# Fitting a nanobody to a Shewanella DUF2057 protein

How does a binder meet a surface where acids, bases and greasy side chains lie close together? Covering a charged group takes away its water, and a partner that suits one residue may repel the next. That is the problem posed by this patch of strands and loops on a DUF2057 family protein from Shewanella.

Target sequence: MKSTIRFFTAITMSLATLGAHAATLTVGDNLMIESVNGKVVENQPATLGEGTHLVELRFSDRYYTNAGSSGTWVQSAPLFTQVTVTQNEVLQLATPELKTEADARQYVKQPRVLVSSDTGRNEQLQLNTQAQLMTQLLTRS

Starting nanobody: QVQLVESGGGLVQAGGSLRLSCAASGSTYRIQWMGWYRQAPGKQRELVAAIRKSGRKHYADSVKGRFTLSRDNAKNTVYLQMNSLKPEDTAVYYCNVDTFDEYWGQGTQVTVSS

Folding the sequences together gives this model.
Amino acid sequence: MKSTIRFFTAITMSLATLGAHAATLTVGDNLMIESVNGKVVENQPATLGEGTHLVELRFSDRYYTNAGSSGTWVQSAPLFTQVTVTQNEVLQLATPELKTEADARQYVKQPRVLVSSDTGRNEQLQLNTQAQLMTQLLTRS
Amino acid sequence: QVQLVESGGGLVQAGGSLRLSCAASGSTYRIQWMGWYRQAPGKQRELVAAIRKSGRKHYADSVKGRFTLSRDNAKNTVYLQMNSLKPEDTAVYYCNVDTFDEYWGQGTQVTVSS
């Protein structure tokens, strides 16, 4: 049998016309959009055509344990999720509320985002490391 | 690379005011967090105030109501207005920015005499 290992169809881009009908994506203060479909994002909101996009995020926040302390950063590796949008949709991704360093450190072990939209969506997306994403792609074959 | 230029420190009488500024240059497009820390002799460095790109601000309890932080995103510059200064505000003040790699200024001395 010919190798199916190379059967990694580039994720079929469900593409609508861009521009005036594009959706917009923002993220909360403790998140950053790094890239969409492998293209570096330098600003929010990110503009998305209708369809499904691979979004790369990073989590970063600073937590203070007592008065006078310098605080501690909690940061994630690059994290990935697929986001599907419709024309003109206004979409926001946010973490759950993370009040303490302990909350944030537990969060980065199993990161997820809350999705909200002007169309009334309320859902949760798991975020995957690059390794987890590759595992998902390989196990589909 | 990010470079930080700090200014505005000095000597001031108690009750006086100073304004610190910190301008970031270089690869600034990913700066999400800019702020000020301070370190007095023999003490650990502590957060004074910080501001996110969104404009959300955080202040140490010891400076709330006296210090005001603002940010000019177009210039990647943060300003700390310090009013009603007290001798316990005496410290080296450091600018800090975060792009998932931390960058620190060299510090500027603030001395508040009684």
């Amino acid at each position: 049998m010919k190798s199916t290992i190379r059967f990694f169809t580039a994720i079929t881009m469900s593409l609508a016309t861009l521009g005036a009908h594009a959706a917009t994506l923002t993220v909360g203060d403790n998140l950053m959009i790094e890239s969409v479909n492998g293209k570096v994002v330098e600003n929010q909101p990110a503009t998305l055509g209708e369809g499904t996009h691979l979004v790369e995020l990073r989590f970063s926040d600073r937590y203070y344990t007592n008065a006078g302390s310098s605080g501690t950063w909690v940061q994630s590796a690059p994290l990935f999720t697929q986001v599907t949008v419709t024309q003109n949709e206004v979409l926001q991704l946010a973490t759950p509320e993370l009040k303490t360093e302990a909350d944030a450190r537990q969060y980065v072990k199993q990161p997820r985002v809350l999705v909200s939209s002007d169309t009334g969506r309320n859902e949760q997306l798991q975020l995957n490391t690059q390794a987890q994403l590759m595992t998902q792609l390989l196990t589909r074959s | 690379q990010v470079q930080l230029v700090e200014s505005g420190g000095g000597l001031v009488q108690a009750g006086g005011s100073l304004r610190l500024s910190c301008a970031a240059s270089g690869s600034t497009y990913r700066i999400q967090w800019m702020g000020w820390y301070r370190q007095a002799p023999g003490k650990q460095r502590e957060l004074v105030a910080a501001i996110r790109k969104s404009g959300r601000k955080h202040y140490a309890d010891s400076v709330k109501g006296r210090f005001t932080l603002s940010r000019d995103n177009a210039k990647n510059t943060v300003y700390l207005q310090m009013n009603s200064l007290k001798p316990e505000d005496t410290a080296v003040y450091y600018c800090n920015v975060d792009t998932f790699d931390e960058y620190w200024g060299q510090g500027t001395q603030v001395t508040v005499s009684s």

Residues are numbered sequentially along each chain, without an antibody scheme. Every structure and binding effect described here is computed, not measured. Each round is compared with the reference, the best design so far.

## 1. Position 96

The binder's N96, in CDR3, hydrogen-bonds to target R62. What comes of N to D at position 96?

Computed binding holds about level, and N96 stays. The aspartate forms a salt bridge with R62, but the cost of stripping water from a charge may cancel the benefit.

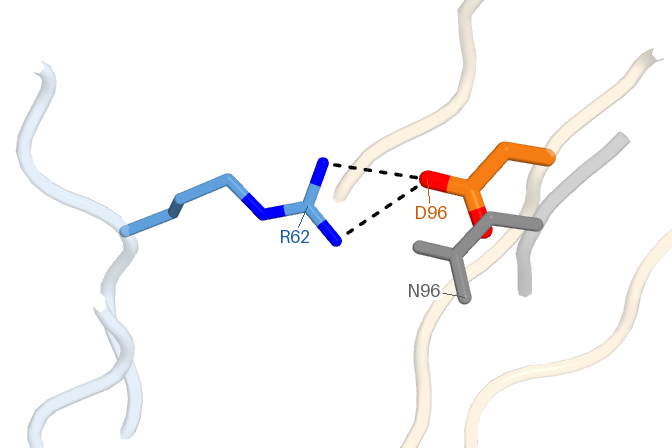
N to D at position 96 beside target R62, with the old side chain gray, the new one orange and the target blue. In every panel, a dashed line is a polar contact in that particular model; the text follows the consensus of the predictions, so the two can differ.

## 2. Position 52

In CDR2, R52 rests against target D29, bonds to its backbone and pairs with target D61. How does R to P at position 52 fare?

It ranks worse and is dropped. No reliable model of the complex emerges, so any structural explanation would be a guess.

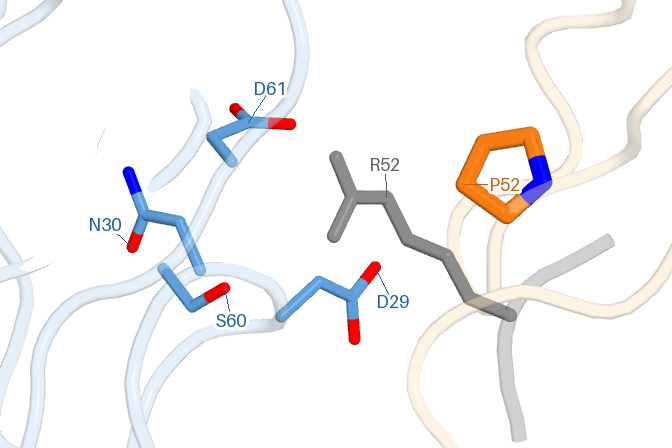
R to P at position 52, with target D29, N30, S60 and D61.

## 3. Position 100

F100 of CDR3 lies against target M32, R58, F59, S60 and Q75. What does an added hydroxyl do, in F to Y at position 100?

It brings a predicted gain, and Y100 joins the reference. The tyrosine contacts target E34 and R58 and hydrogen-bonds to E34, which plausibly explains the advantage. Elsewhere, binder R52 and D98 gain salt bridges to target D29 and R62, respectively.

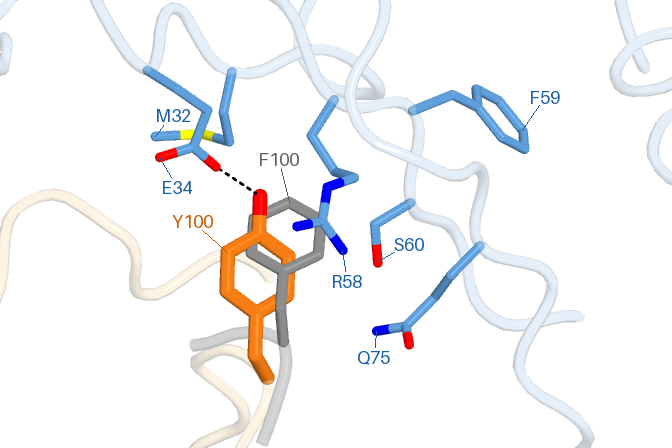
F to Y at position 100, with target M32, E34, R58 and Q75.

## 4. Position 32

Q32 of CDR1 hydrogen-bonds to target S60 and to the backbone of target D29 and S60. Which way does Q to F at position 32 move the design?

Computed binding goes up, and the mutation is kept. The ring settles against target M32 and S60, suggesting that nonpolar contact is worth more here than the hydrogen bonds given up.

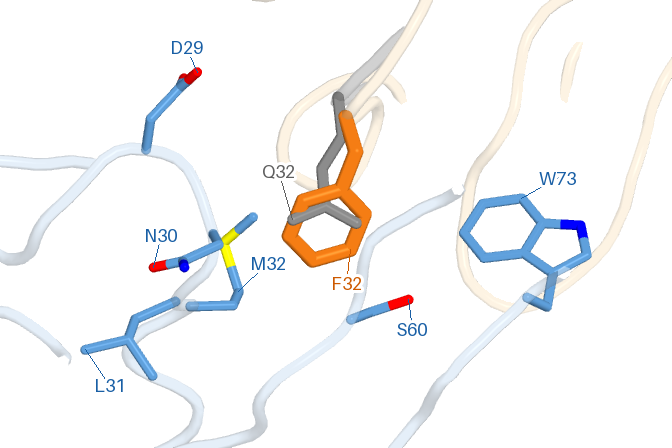
Q to F at position 32, with target D29, M32, S60 and W73.

## 5. Position 33

Next door, the binder's W33 now leans on target Y64. What follows from W to E at position 33?

The design is superior by the score and becomes the reference. E33 forms a salt bridge with target R62 and touches target W73. Pairing with that arginine appears to suit this spot better than aromatic bulk.

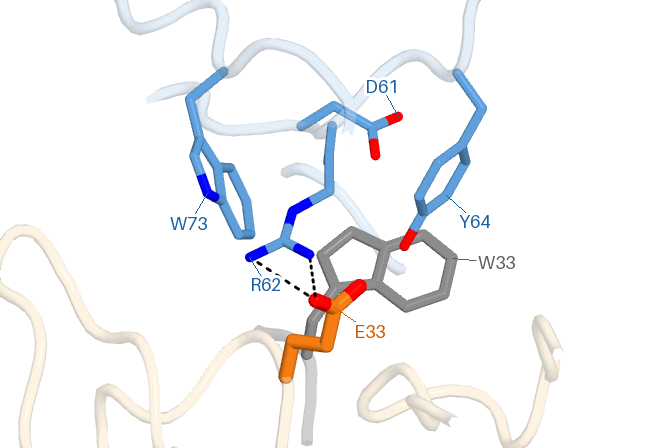
W to E at position 33, with target R62, Y64 and W73.

## 6. Position 100

The binder's Y100 touches both an acid and a base, target E34 and R58. How will they receive Y to E at position 100?

The predicted loss is large, so tyrosine remains. The glutamate pairs with R58 but brings its negative charge close to E34, and repulsion probably dominates. Binder Y29 also loses a hydrogen bond to target Q44, and binder R30 its packing against E34.

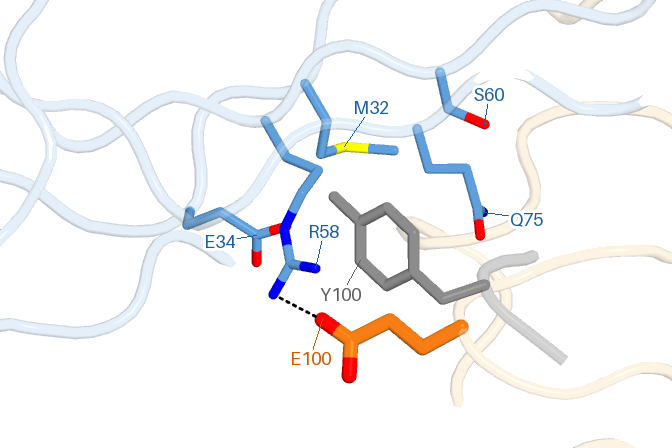
Y to E at position 100, with target E34 and R58.

## 7. Position 52

Binder R52 now has salt bridges to target D29 and D61, bonds to the target backbone and touches target W73. What happens with R to L at position 52?

By the model, this design is more likely to bind, and it takes over as the reference. Leucine only grazes target D61, R62 and W73. Binder E33 and R56 gain hydrogen bonds to target Y64 and the R62 backbone, respectively, but other contacts vanish. The contacts do not readily explain the result.

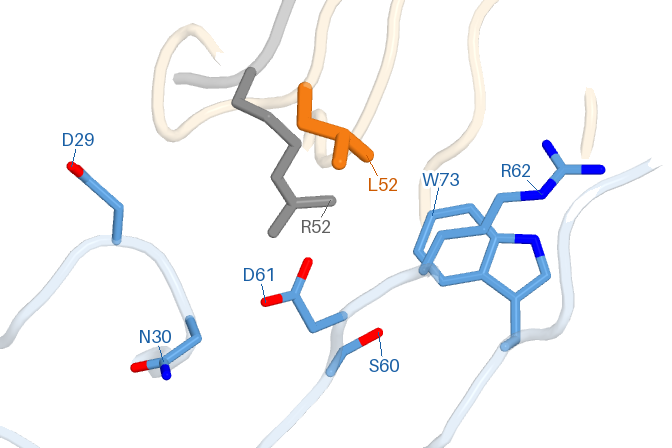
R to L at position 52, with target D29, D61, R62 and W73.

## 8. Positions 52, 53 and 98

Binder L52 hardly reaches the target, and its neighbor K53 touches target D29 and bonds to the L31 backbone. In CDR3, D98 pairs with target R62 and rests on W73. What if L to R at position 52, K to R at position 53 and D to R at position 98 arrive together?

The trio ranks better, and all are carried forward. R52 recovers its salt bridges to target D29 and D61, R53 bonds to the target backbone at G28 and L31, and R98 lies on target W73 while bonding to Q75. This round alone cannot divide the credit.

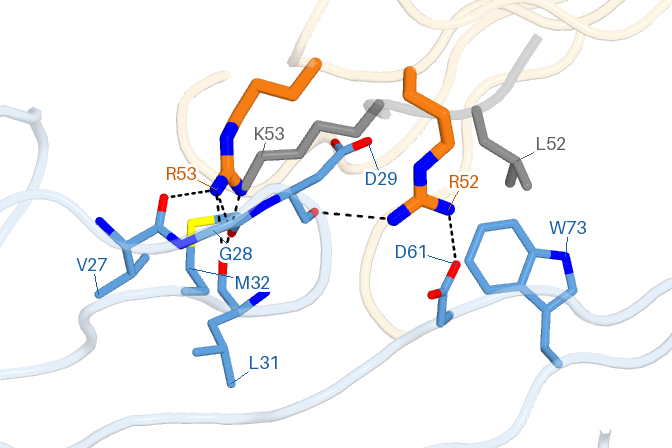
L to R at position 52 and K to R at position 53, with target G28, D29, L31, D61 and W73.

## 9. Position 54

S54 of CDR2 hydrogen-bonds to target D29 through both side chain and backbone. Does the longer reach of S to Q at position 54 matter?

The ranking hardly moves, and serine stays. Glutamine swaps the side-chain bond to D29 for one to the backbone of target V27, apparently an even trade.

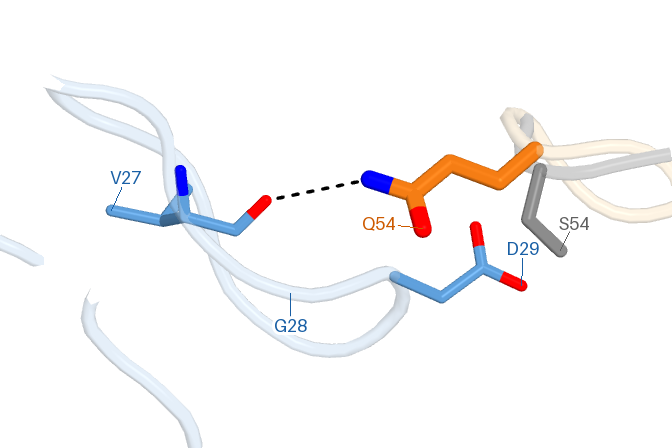
S to Q at position 54, with target V27, G28 and D29.

## 10. Position 32

Binder F32 now nestles among target N30, L31, M32, S60 and W73. What of a larger ring, F to W at position 32?

The two are about equal by the score, so F32 is retained. Tryptophan keeps those neighbors and adds target R58, but phenylalanine may already supply the useful packing.

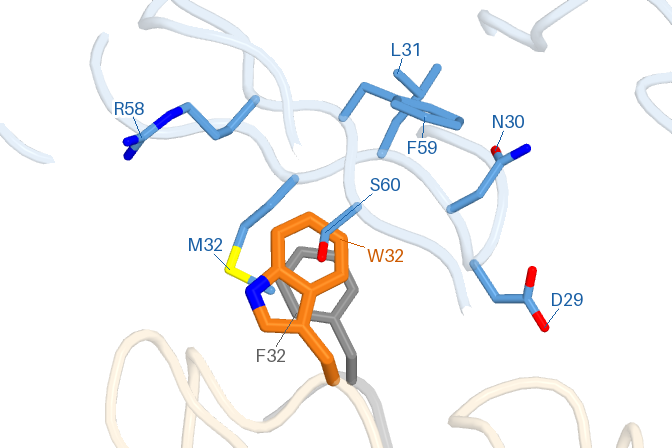
F to W at position 32, with target N30, L31, M32, R58 and S60.

## 11. Position 53

Binder R53 bonds to the target backbone at G28 and L31 and lies along target D29. Where does R to H at position 53 lead?

Computed binding falls sharply, and the reference stands. Histidine bonds to the target backbone at D29 and L31 and touches target M32, while binder Y29 loses contacts with target M32, I33 and V41. The shorter, stiffer side chain may miss G28 and unsettle CDR1 as well.

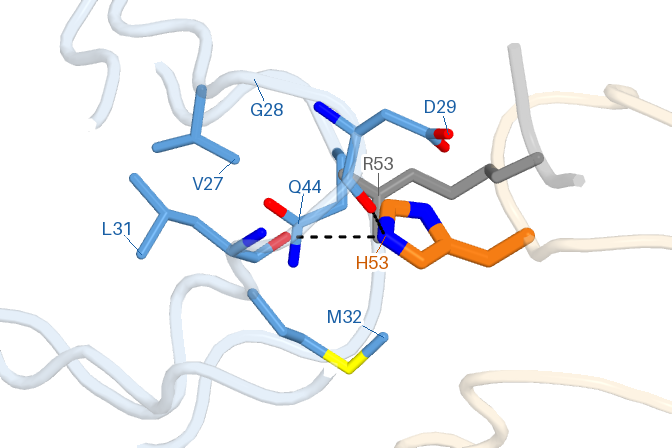
R to H at position 53, with target G28, D29, L31 and M32.

## 12. Position 32

The ring of binder F32 touches the target from N30 to M32, plus S60 and W73. How does a flexible chain compare, in F to M at position 32?

It is far inferior by the score and is discarded. Methionine keeps all those neighbors except W73, and binder Y29 loses contact with target M32 and Q44. Despite some new contacts elsewhere, a rigid ring may be needed to seat CDR1.

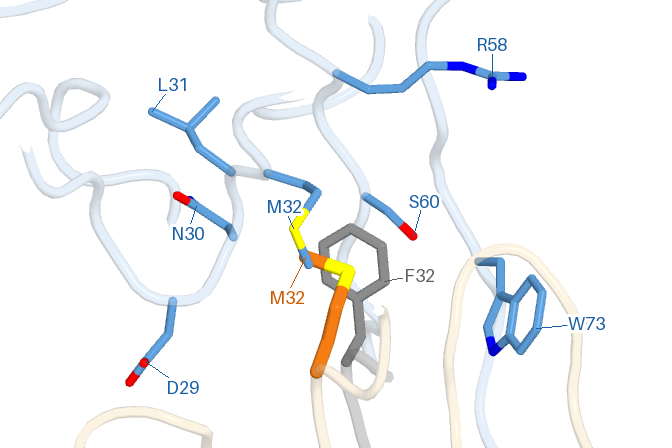
F to M at position 32, with target N30, L31, M32, S60 and W73.

## 13. Position 98

Binder R98 rests on target W73 and hydrogen-bonds to Q75. What is the effect of R to I at position 98?

The model finds binding less likely, so arginine stays. Isoleucine still touches W73, but its side chain cannot bond to Q75, and binder R52 loses its salt bridge to target D29. Either loss could contribute.

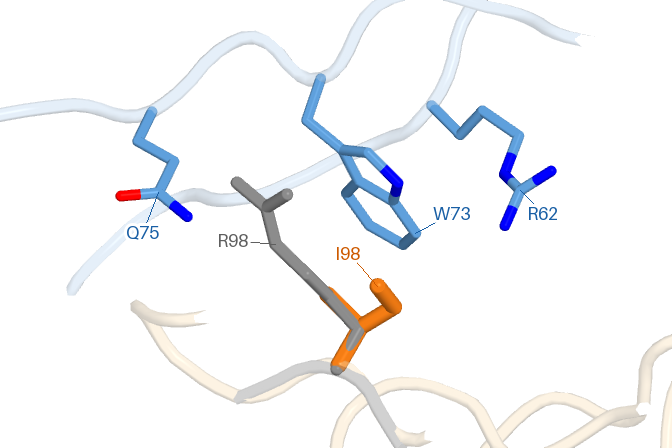
R to I at position 98, with target R62, W73 and Q75.

## 14. Position 98

With binder R98 still engaging target W73 and Q75, what about restoring the starting residue, R to D at position 98?

A predicted loss results, leaving the reference unchanged. Aspartate regains the salt bridge to target R62 and touches W73 but, like isoleucine, lacks the Q75 bond, which may be what matters. This reversal isolates one mutation from round 8 and shows that R98 contributes in this setting.

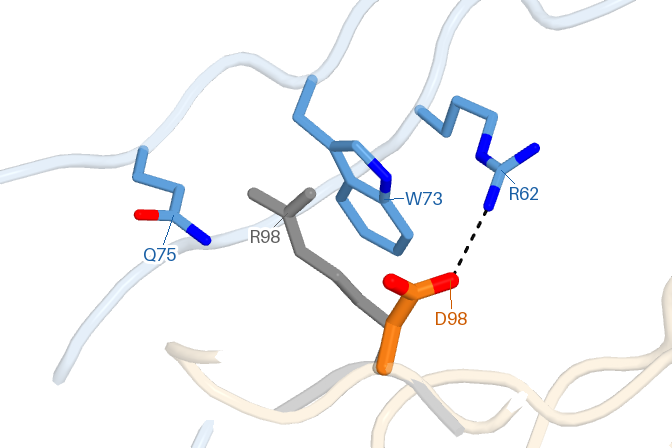
R to D at position 98, with target R62, W73 and Q75.

## 15. Position 100

Binder Y100 bonds to target E34 and lies against E34, R58 and Q75. How does Y to Q at position 100 compare?

Predicted binding is essentially unchanged, and tyrosine is kept. Glutamine hydrogen-bonds to E34 and R58, and through its backbone to Q75. A neutral hydrogen-bond donor seems to count for more here than a ring.

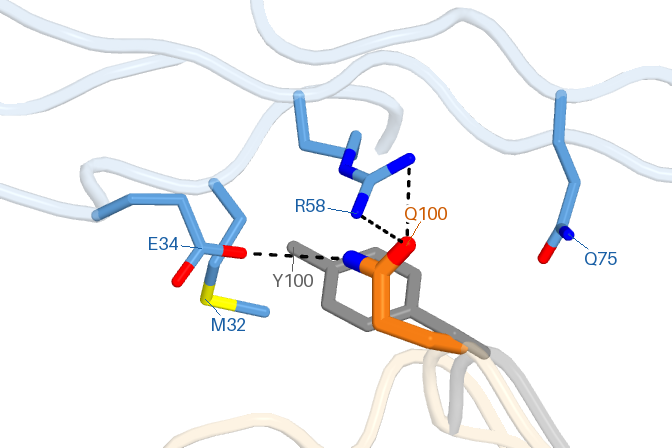
Y to Q at position 100, with target E34, R58 and Q75.

## What this target wants

The best design is the reference from round 8, which ranks far better than the start. Its new residues are F32, E33, R53, R98 and Y100.

Final nanobody: QVQLVESGGGLVQAGGSLRLSCAASGSTYRIFEMGWYRQAPGKQRELVAAIRRSGRKHYADSVKGRFTLSRDNAKNTVYLQMNSLKPEDTAVYYCNVRTYDEYWGQGTQVTVSS

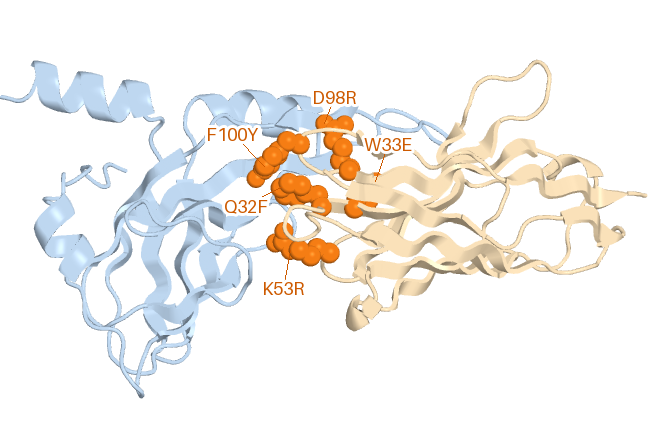
The final complex, with the target pale blue, the binder pale orange and side chains that differ from the start as orange spheres.

In CDR1, the predictions favor an aromatic ring at position 32, against target M32 and S60, and an acid at 33, facing target R62. Binder Y29 and R30 are never mutated, but Y29 loses contacts in every large predicted loss, though also in one gain.

In CDR2, they favor a long hydrogen-bond donor at 53, reaching the target backbone at G28 and L31. Position 52 is less settled: arginine pairs with target D29 and D61 in the best design, yet leucine outranks it in their only direct comparison.

In CDR3, they favor arginine at 98, spanning target W73 and Q75, and a neutral donor such as tyrosine or glutamine at 100, beside target E34.

The predictions argue against methionine at 32, proline at 52, histidine at 53, isoleucine or aspartate at 98, and glutamate at 100. On this mixed surface, a new salt bridge does not by itself promise a predicted gain, so weigh each charge against all its neighbors.